The target is the Activator of Hsp90 ATPase homologue 1/2-like C-terminal domain-containing protein from Salinimonas, possibly just one domain of it: MQELSLHHTFAMPVNRLYSCFCKTELLVQWFAGSQMRLKKIVMNLQKGAEFEMEFESEADQTVERYSGQIAEIYANEEIIFTLKANDEHETSVDVRFEQDGDNHSELHLTHSGLSSPAMLEKTARLWHERFARLEKLPEVKR

The starting design is a 68-residue minibinder: MKEPTFVVVKRPKSPEDNAFDNDIAISLGDEEAFEELSPEEQEIVRSMKVGEVVENDDYEYVLYELEQ

In silico complex, binder last:
Amino acid sequence: MQELSLHHTFAMPVNRLYSCFCKTELLVQWFAGSQMRLKKIVMNLQKGAEFEMEFESEADQTVERYSGQIAEIYANEEIIFTLKANDEHETSVDVRFEQDGDNHSELHLTHSGLSSPAMLEKTARLWHERFARLEKLPEVKR
Amino acid sequence: MKEPTFVVVKRPKSPEDNAFDNDIAISLGDEEAFEELSPEEQEIVRSMKVGEVVENDDYEYVLYELEQ
Repeated sequence: MQELSLHHTFAMPVNRLYSCFCKTELLVQWFAGSQMRLKKIVMNLQKGAEFEMEFESEADQTVERYSGQIAEIYANEEIIFTLKANDEHETSVDVRFEQDGDNHSELHLTHSGLSSPAMLEKTARLWHERFARLEKLPEVKR
Repeated sequence: MKEPTFVVVKRPKSPEDNAFDNDIAISLGDEEAFEELSPEEQEIVRSMKVGEVVENDDYEYVLYELEQ
């Protein structure tokens, strides 16, 4: 099993960064990979709650399905959840948030249970694409 | 060329009834997902404007325009 460790700094306060993971209207804007379009998200950010997400490839219209469960949640500090893409092996994601001055925050992500080095490289690239979109989210409107 | 994606977010209103009731986000361009809403809900969503909030006794609906 492989484990991915990422660190990323964002130009936003930690409560804003955390909200991008827990507010459905923000999550829909950044979680999809490139050339994917949202079909559906079902979520409740609460310990023990299950979630699912569906995206469709713009290139060939295949559907990517994600499911998981919230294992631990500590507001503005940490979210731990499982993540299973399609029929692949279940993985675990630990996201830690830290305030870094008034207008910056840091994210440390550990994604464990990855099945191979090839899967690790694919997963790292996907998280980088996600974070690039997250960085560009507009400031919160209502 | 980018086309906007319209998404309705349906969320529960009652904090007292906070069992594992979910937020649901659905793309309006996806007929299969849209049909998971009841016929009454579909009618509500078809008449909404972006940013409008519509609610019933149990749920709140908000329509968002997303850029791809």

The site spans a target strand, M36 to M43, and a helical surface carrying T24, E25, V28 and Q29. The binder's second strand pairs with the target strand through backbone hydrogen bonds, while its first and fourth strands reach the helix. Binder R11, D30 and E36 form salt bridges with target E25, K39 and K40, respectively.

Every structure and binding effect here is computed, and none is measured. Each round changes the template, the best design so far.

## Round 1: positions 22, 23, 27 and 64

With N22->A, D23->T, S27->W and Y64->H, predicted binding is greatly reduced. A22 only grazes target V42 and M43, where asparagine packed, and T23 lacks the aspartate's hydrogen bond to target T24. Binder V9 and L66 also lose contacts with the helix. These losses may outweigh the new packing of W27 against target R37.

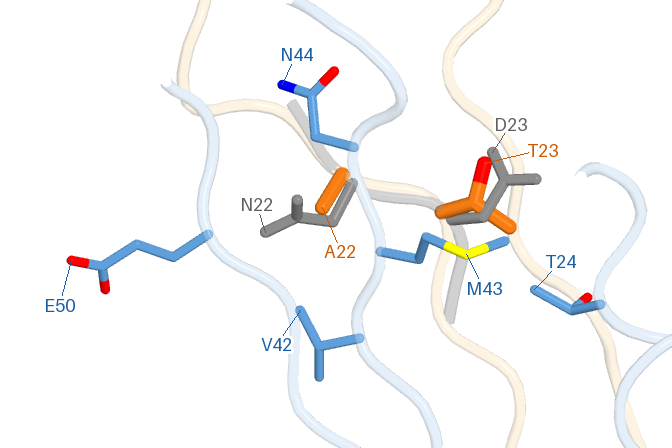
D23->T and N22->A near target T24, V42 and M43, with old side chains gray, new ones orange and target residues blue. Throughout, dashed lines are the polar contacts of just the one model drawn; the text goes by what most predictions agree on, which may be fewer bonds.

## Round 2: positions 19, 23, 25 and 53

A19->S, D23->E, A25->Y and V53->R rank far lower, and no reliable pose emerges. In the template, binder D23 and A25 pair with the backbone of target M43 and I41. Paired strands lie close together, so a tyrosine at 25 may not fit.

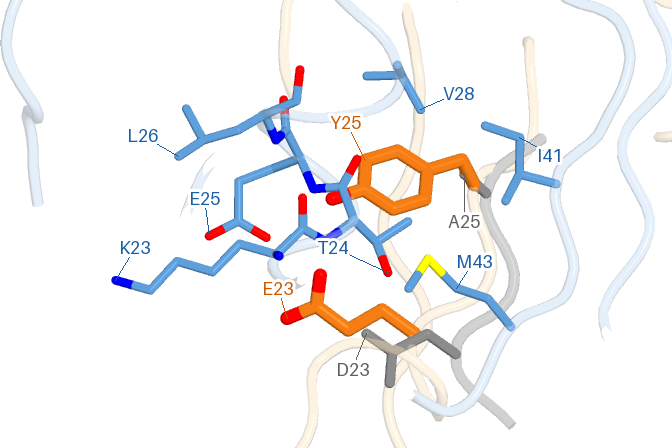
D23->E and A25->Y overlaid on the template's pose, near target T24, V28 and I41.

## Round 3: positions 6, 26, 27 and 66

Predicted affinity is higher with F6->L, I26->V, S27->N and L66->I. N27 keeps the serine's backbone pairing with target K39, and its amide adds a hydrogen bond to the backbone of target L38. I66 still packs against target V28 and Q29, while L6 and V26 make little or no contact. Binder D30 and E32 gain salt bridges to target R37 and K39, although D30 also nears the like-charged target E56. The added polar contacts plausibly help, and all four changes enter the template.

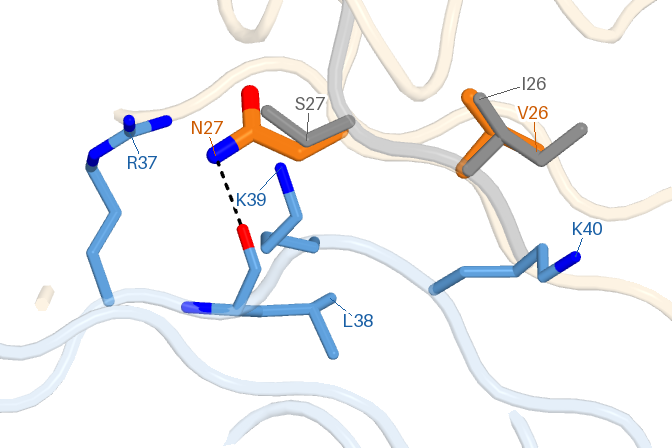
S27->N and I26->V beside target L38, K39 and K40.

## Round 4: positions 5, 18 and 24

T5->Q, N18->M and I24->L are predicted to strengthen binding. The threonine had no stable contact, whereas the longer Q5 lies against target R37 and hydrogen bonds to the backbone of target L38. M18 gains a backbone hydrogen bond to target N44. These gains seem to outweigh looser packing at binder positions 24 and 27 and the loss of D30's bridge to target R37. All three changes are carried forward.

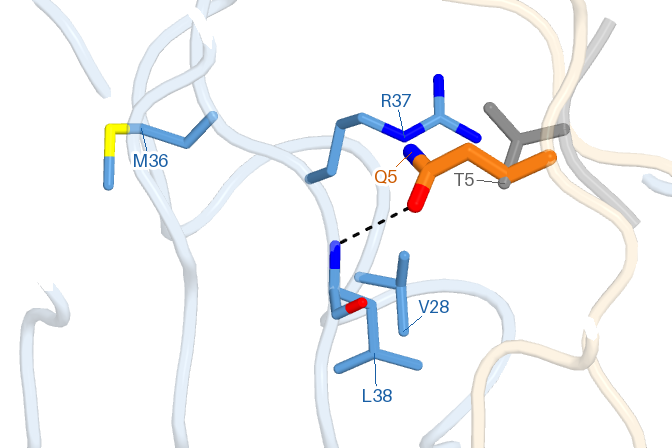
T5->Q next to target R37 and L38.

## Round 5: positions 23, 25, 32 and 33

The variant with D23->E, A25->L, E32->T and A33->E ranks much lower. L25 packs against target T24, V28, L38 and I41, but more contact need not mean a better fit. E23 hydrogen bonds to target T24 yet approaches target E25, E33 approaches target E54, and T32 gives up the salt bridge to target K39. Charge repulsion and crowding are both plausible causes.

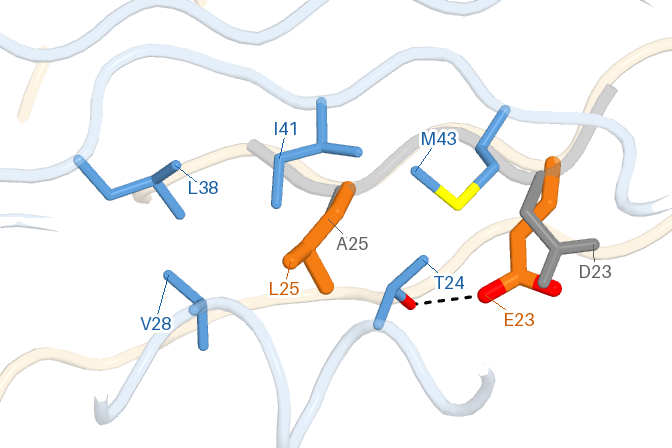
A25->L and D23->E among target T24, V28, L38 and I41.

## Round 6: positions 2, 22, 25 and 64

K2->E, N22->L, A25->R and Y64->M are predicted to weaken binding sharply, leaving the complex without a dependable pose. Arginine would put a long, charged chain where alanine sits close to target L38 and I41. The template's hydrogen bonds from K2 to target S34 and from Y64 to target E25 are also at stake.

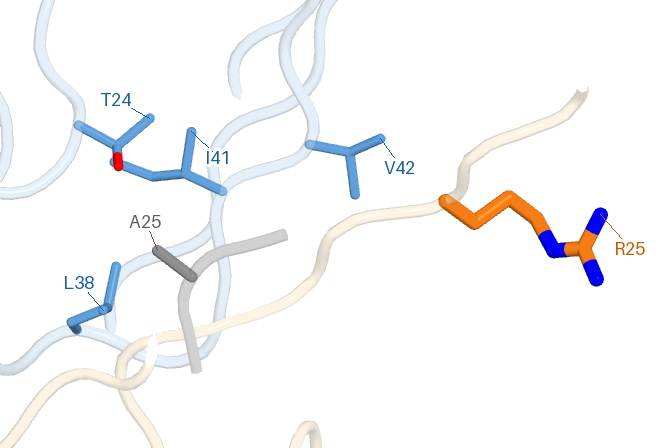
A25->R superimposed on the template's pose, near target T24, L38 and I41.

## Round 7: positions 22, 33 and 36

After N22->H, A33->L and E36->D, predicted binding is reduced. H22 packs against target V42 but no longer M43, and L33 loses the alanine's contact with target K39. D36 keeps the salt bridge to target K40. Binder N27 also loses its backbone bond to target K39, suggesting that the strand pairing frays.

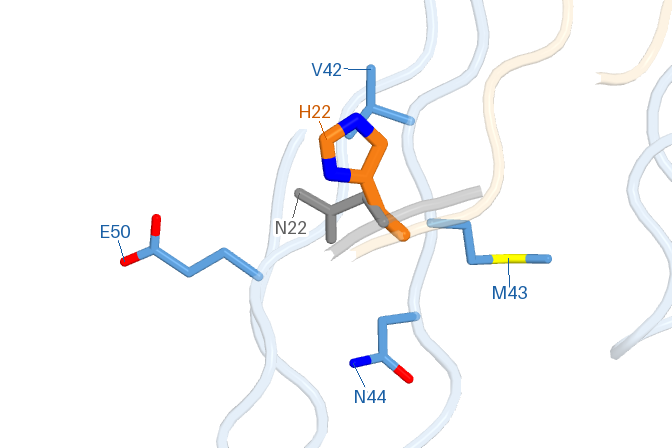
N22->H beside target V42 and M43.

## Round 8: positions 2, 5, 23 and 26

Combining K2->R, Q5->R, D23->R and V26->F makes predicted affinity far lower, and the binder's placement is uncertain. R5 would bring a positive charge to where glutamine rested against target R37, while R23 and F26 add bulk to the pairing strand. Any of these could be responsible.

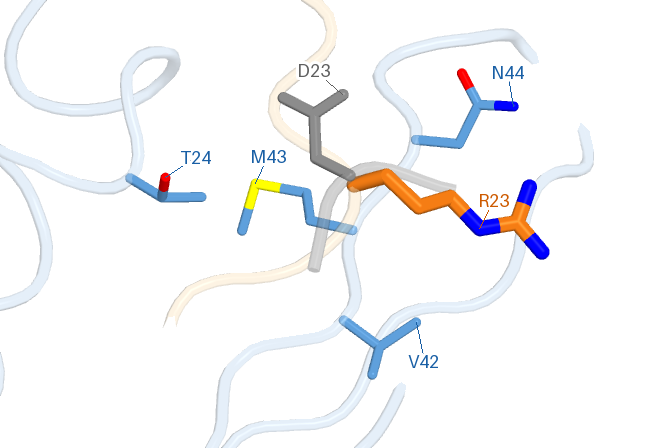
D23->R near target T24, V42 and M43.

## Round 9: positions 22, 28 and 64

With N22->G, L28->V and Y64->I, predicted binding is essentially unchanged. G22 gives up packing on target V42 and M43, and binder position 28 stays out of contact. I64 still touches target E25 but lacks the tyrosine's hydrogen bond to it and its packing on target V140, K141 and R142. New contacts from binder L24 and V26 to target K40 may compensate. The template stays as it is.

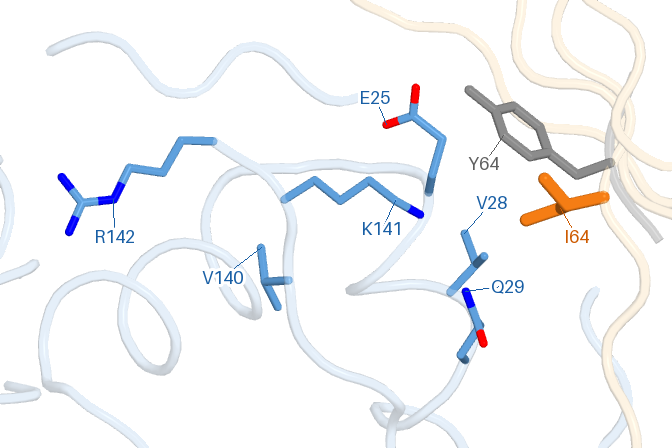
Y64->I with target E25, V140, K141 and R142.

## Round 10: positions 9, 25, 26 and 68

V9->K, A25->G, V26->T and Q68->F rank far below the template, with no trustworthy pose. K9 puts a charge at the edge of the target helix, G25 could make the strand more flexible, and F68 cannot form glutamine's side-chain hydrogen bond to the backbone of target M36. Their effects cannot be separated.

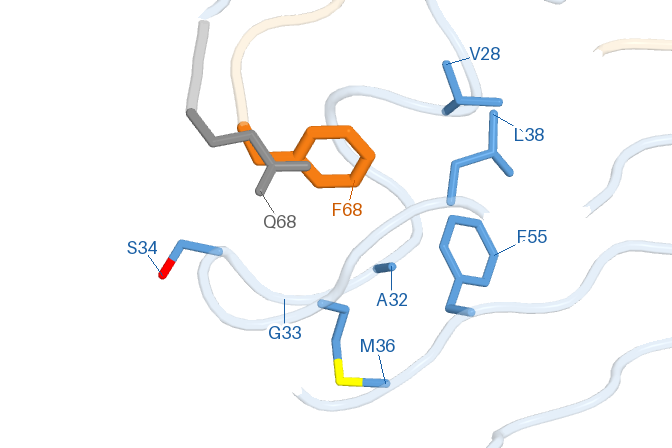
Q68->F near target S34, M36 and L38.

## Round 11: positions 24, 25 and 30

Predicted binding is severely reduced by L24->F, A25->M and D30->P, and no convincing complex forms. Two larger side chains now sit on the stretch that pairs with target I41, where they may hold the backbones apart. Proline also removes the charge that let binder D30 bridge to target K39.

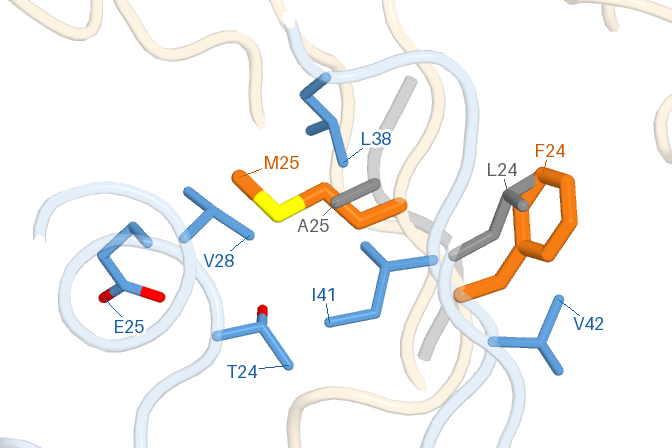
A25->M and L24->F near target L38, I41 and V42.

## Round 12: positions 23, 24, 33 and 36

D23->Y, L24->I, A33->S and E36->D give a lower predicted affinity. Y23 keeps the backbone bond to target M43 and packs on target T24, while S33 hydrogen bonds to the backbone of target K39. I24 makes only light contact. The shorter D36 keeps its salt bridge to target K40 but loses its packing there, and binder N22 leaves target M43. With gains alongside losses, the contacts do not clearly explain the result.

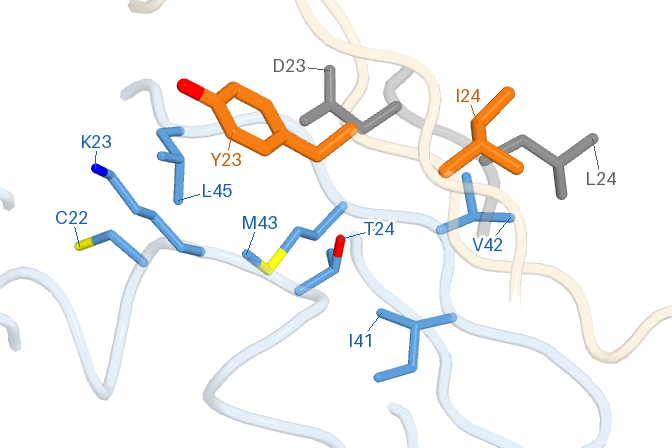
D23->Y and L24->I near target T24, I41 and M43.

## Round 13: positions 23, 25 and 33

D23->F, A25->S and A33->W are predicted to weaken binding greatly, and the pose is unresolved. Large rings replace small residues beside target M43 and K39, which may crowd the interface. Serine adds little bulk, but its hydroxyl may lack a partner near target I41.

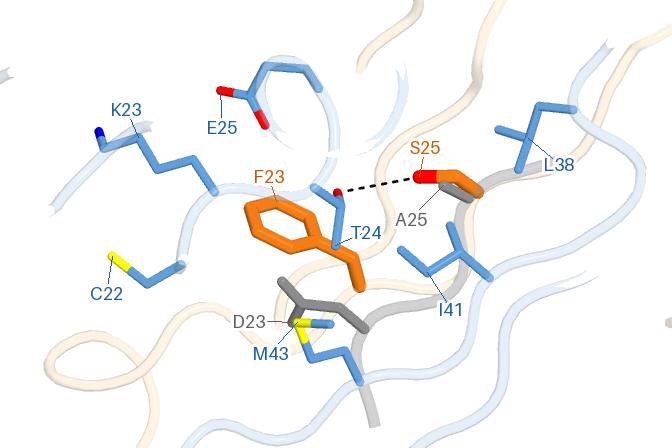
D23->F and A25->S near target T24, I41 and M43.

## Round 14: positions 21, 22, 25 and 64

With D21->E, N22->G, A25->G and Y64->I, predicted binding is improved. G25 keeps the backbone pairing with target I41, and binder L24 now packs on target K40. Yet E21 loses the bond to target N44, G22 and I64 shed contacts, and binder E32 loses its bridge to target K39.

N22->G and Y64->I were part of the neutral set in round 9, which points toward D21->E or A25->G. Glycine may let the strands settle closer, although round 10 shows that it is no guarantee. All four changes join the template.

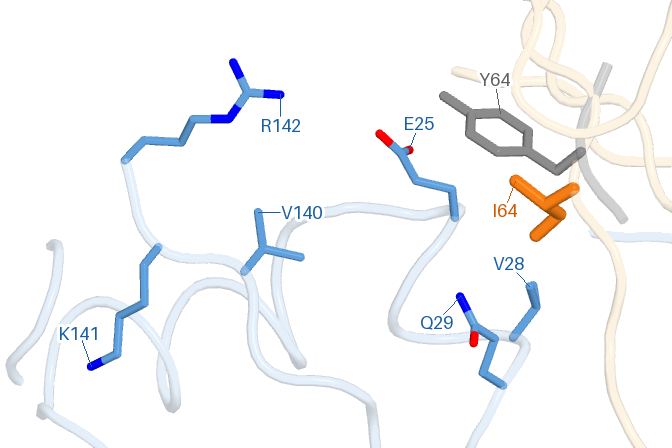
Y64->I beside target E25, V28 and Q29.

## Round 15: positions 5, 11, 18 and 36

The set Q5->R, R11->M, M18->I and E36->D ranks lower. R5 loses both of glutamine's contacts, with target R37 and L38, perhaps through repulsion between the arginines. Uncharged M11 cannot form the salt bridge to target E25. I18 keeps its backbone bond to target N44 without the packing, while D36 still holds target K40.

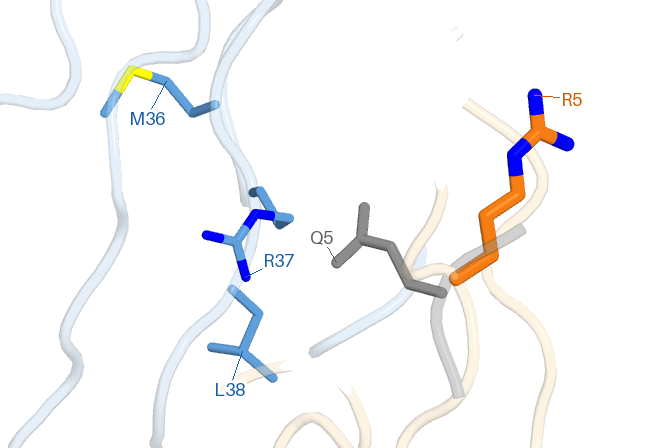
Q5->R next to target R37 and L38.

## Round 16: positions 9, 30, 36 and 66

Predicted affinity is much lower with V9->N, D30->P, E36->D and I66->Q, and the binder adopts a different pose. N9 trades packing on target T24 and E25 for a hydrogen bond to the latter, and Q66 moves from target V28 and Q29 to L38. The salt bridges to target K39 and K40 both disappear. Losing nonpolar and charged anchors together probably lets the binder shift.

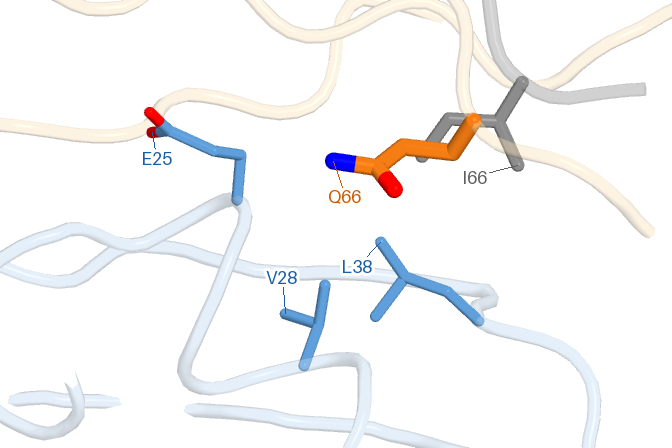
I66->Q near target E25, V28 and L38, with the old binder laid onto the new pose.

## Round 17: positions 5, 7, 11 and 18

Q5->Y, V7->Y, R11->K and M18->Q are predicted to weaken binding. Y5 and K11 preserve their predecessors' contacts, and Y7 spreads from target L38 onto V28, K39 and I41. However, Q18 loses its hold on target N44, and binder N27 loses its hydrogen bond to target L38, possibly because the new rings crowd that spot.

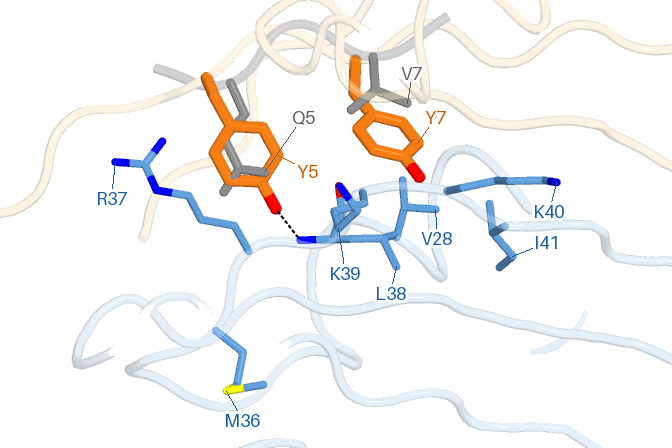
V7->Y and Q5->Y along target V28, R37, L38 and I41.

## Round 18: positions 5, 25, 33 and 36

Q5->L, G25->L, A33->P and E36->Q leave predicted binding greatly reduced, with no credible pose. Leucine again brings bulk opposite target I41. L5 has no amide to offer target L38, Q36 has no charge for target K40, and proline may distort the binder's second helix.

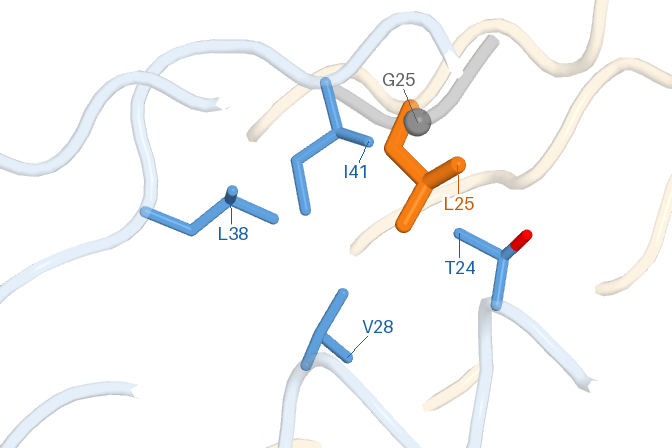
G25->L facing target T24, V28, L38 and I41.

## What the target favors

The best design comes from round 14 and includes the changes from rounds 3 and 4. It ranks far higher than the start, and its interface is predicted with confidence: MKEPQLVVVKRPKSPEDMAFEGDLGVNLGDEEAFEELSPEEQEIVRSMKVGEVVENDDYEYVLIEIEQ

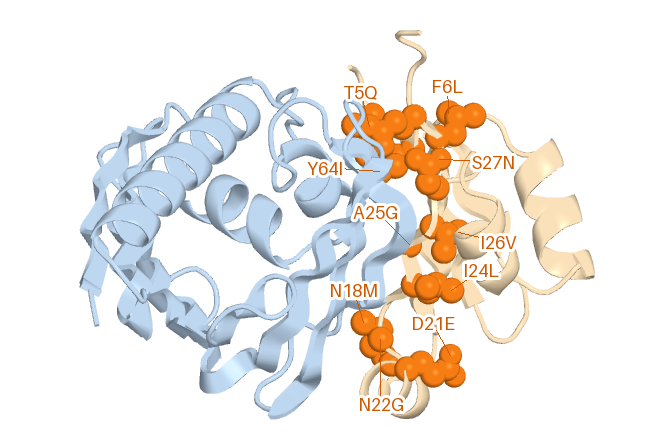
The final complex, with the target pale blue, the binder pale orange and side chains that differ from the start as orange spheres.

The predictions favor a binder strand whose positions 23, 25 and 27 pair with the backbone of target M43, I41 and K39. Position 25 appears to need glycine or alanine, since every variant with anything larger ranks far lower. Aspartate suits position 23, where it can hydrogen bond to target T24, and no variant replacing it matches its template. Changes always came in groups, so these preferences are inferences.

Around that strand, the models favor amides at binder positions 5 and 27 to bond with the backbone of target L38, and methionine at 18 against target N44. Compact nonpolar side chains at binder positions 7, 9, 64 and 66 cover target L38 and the helix, while L24 rests on target K40. Binder R11, D30 and E36 supply opposite charges for target E25, K39 and K40.

The predictions argue against bulk at binder position 25, a positive charge beside target R37, added acids close to the target's glutamates, and giving up the salt bridges or nonpolar anchors that flank the paired strands.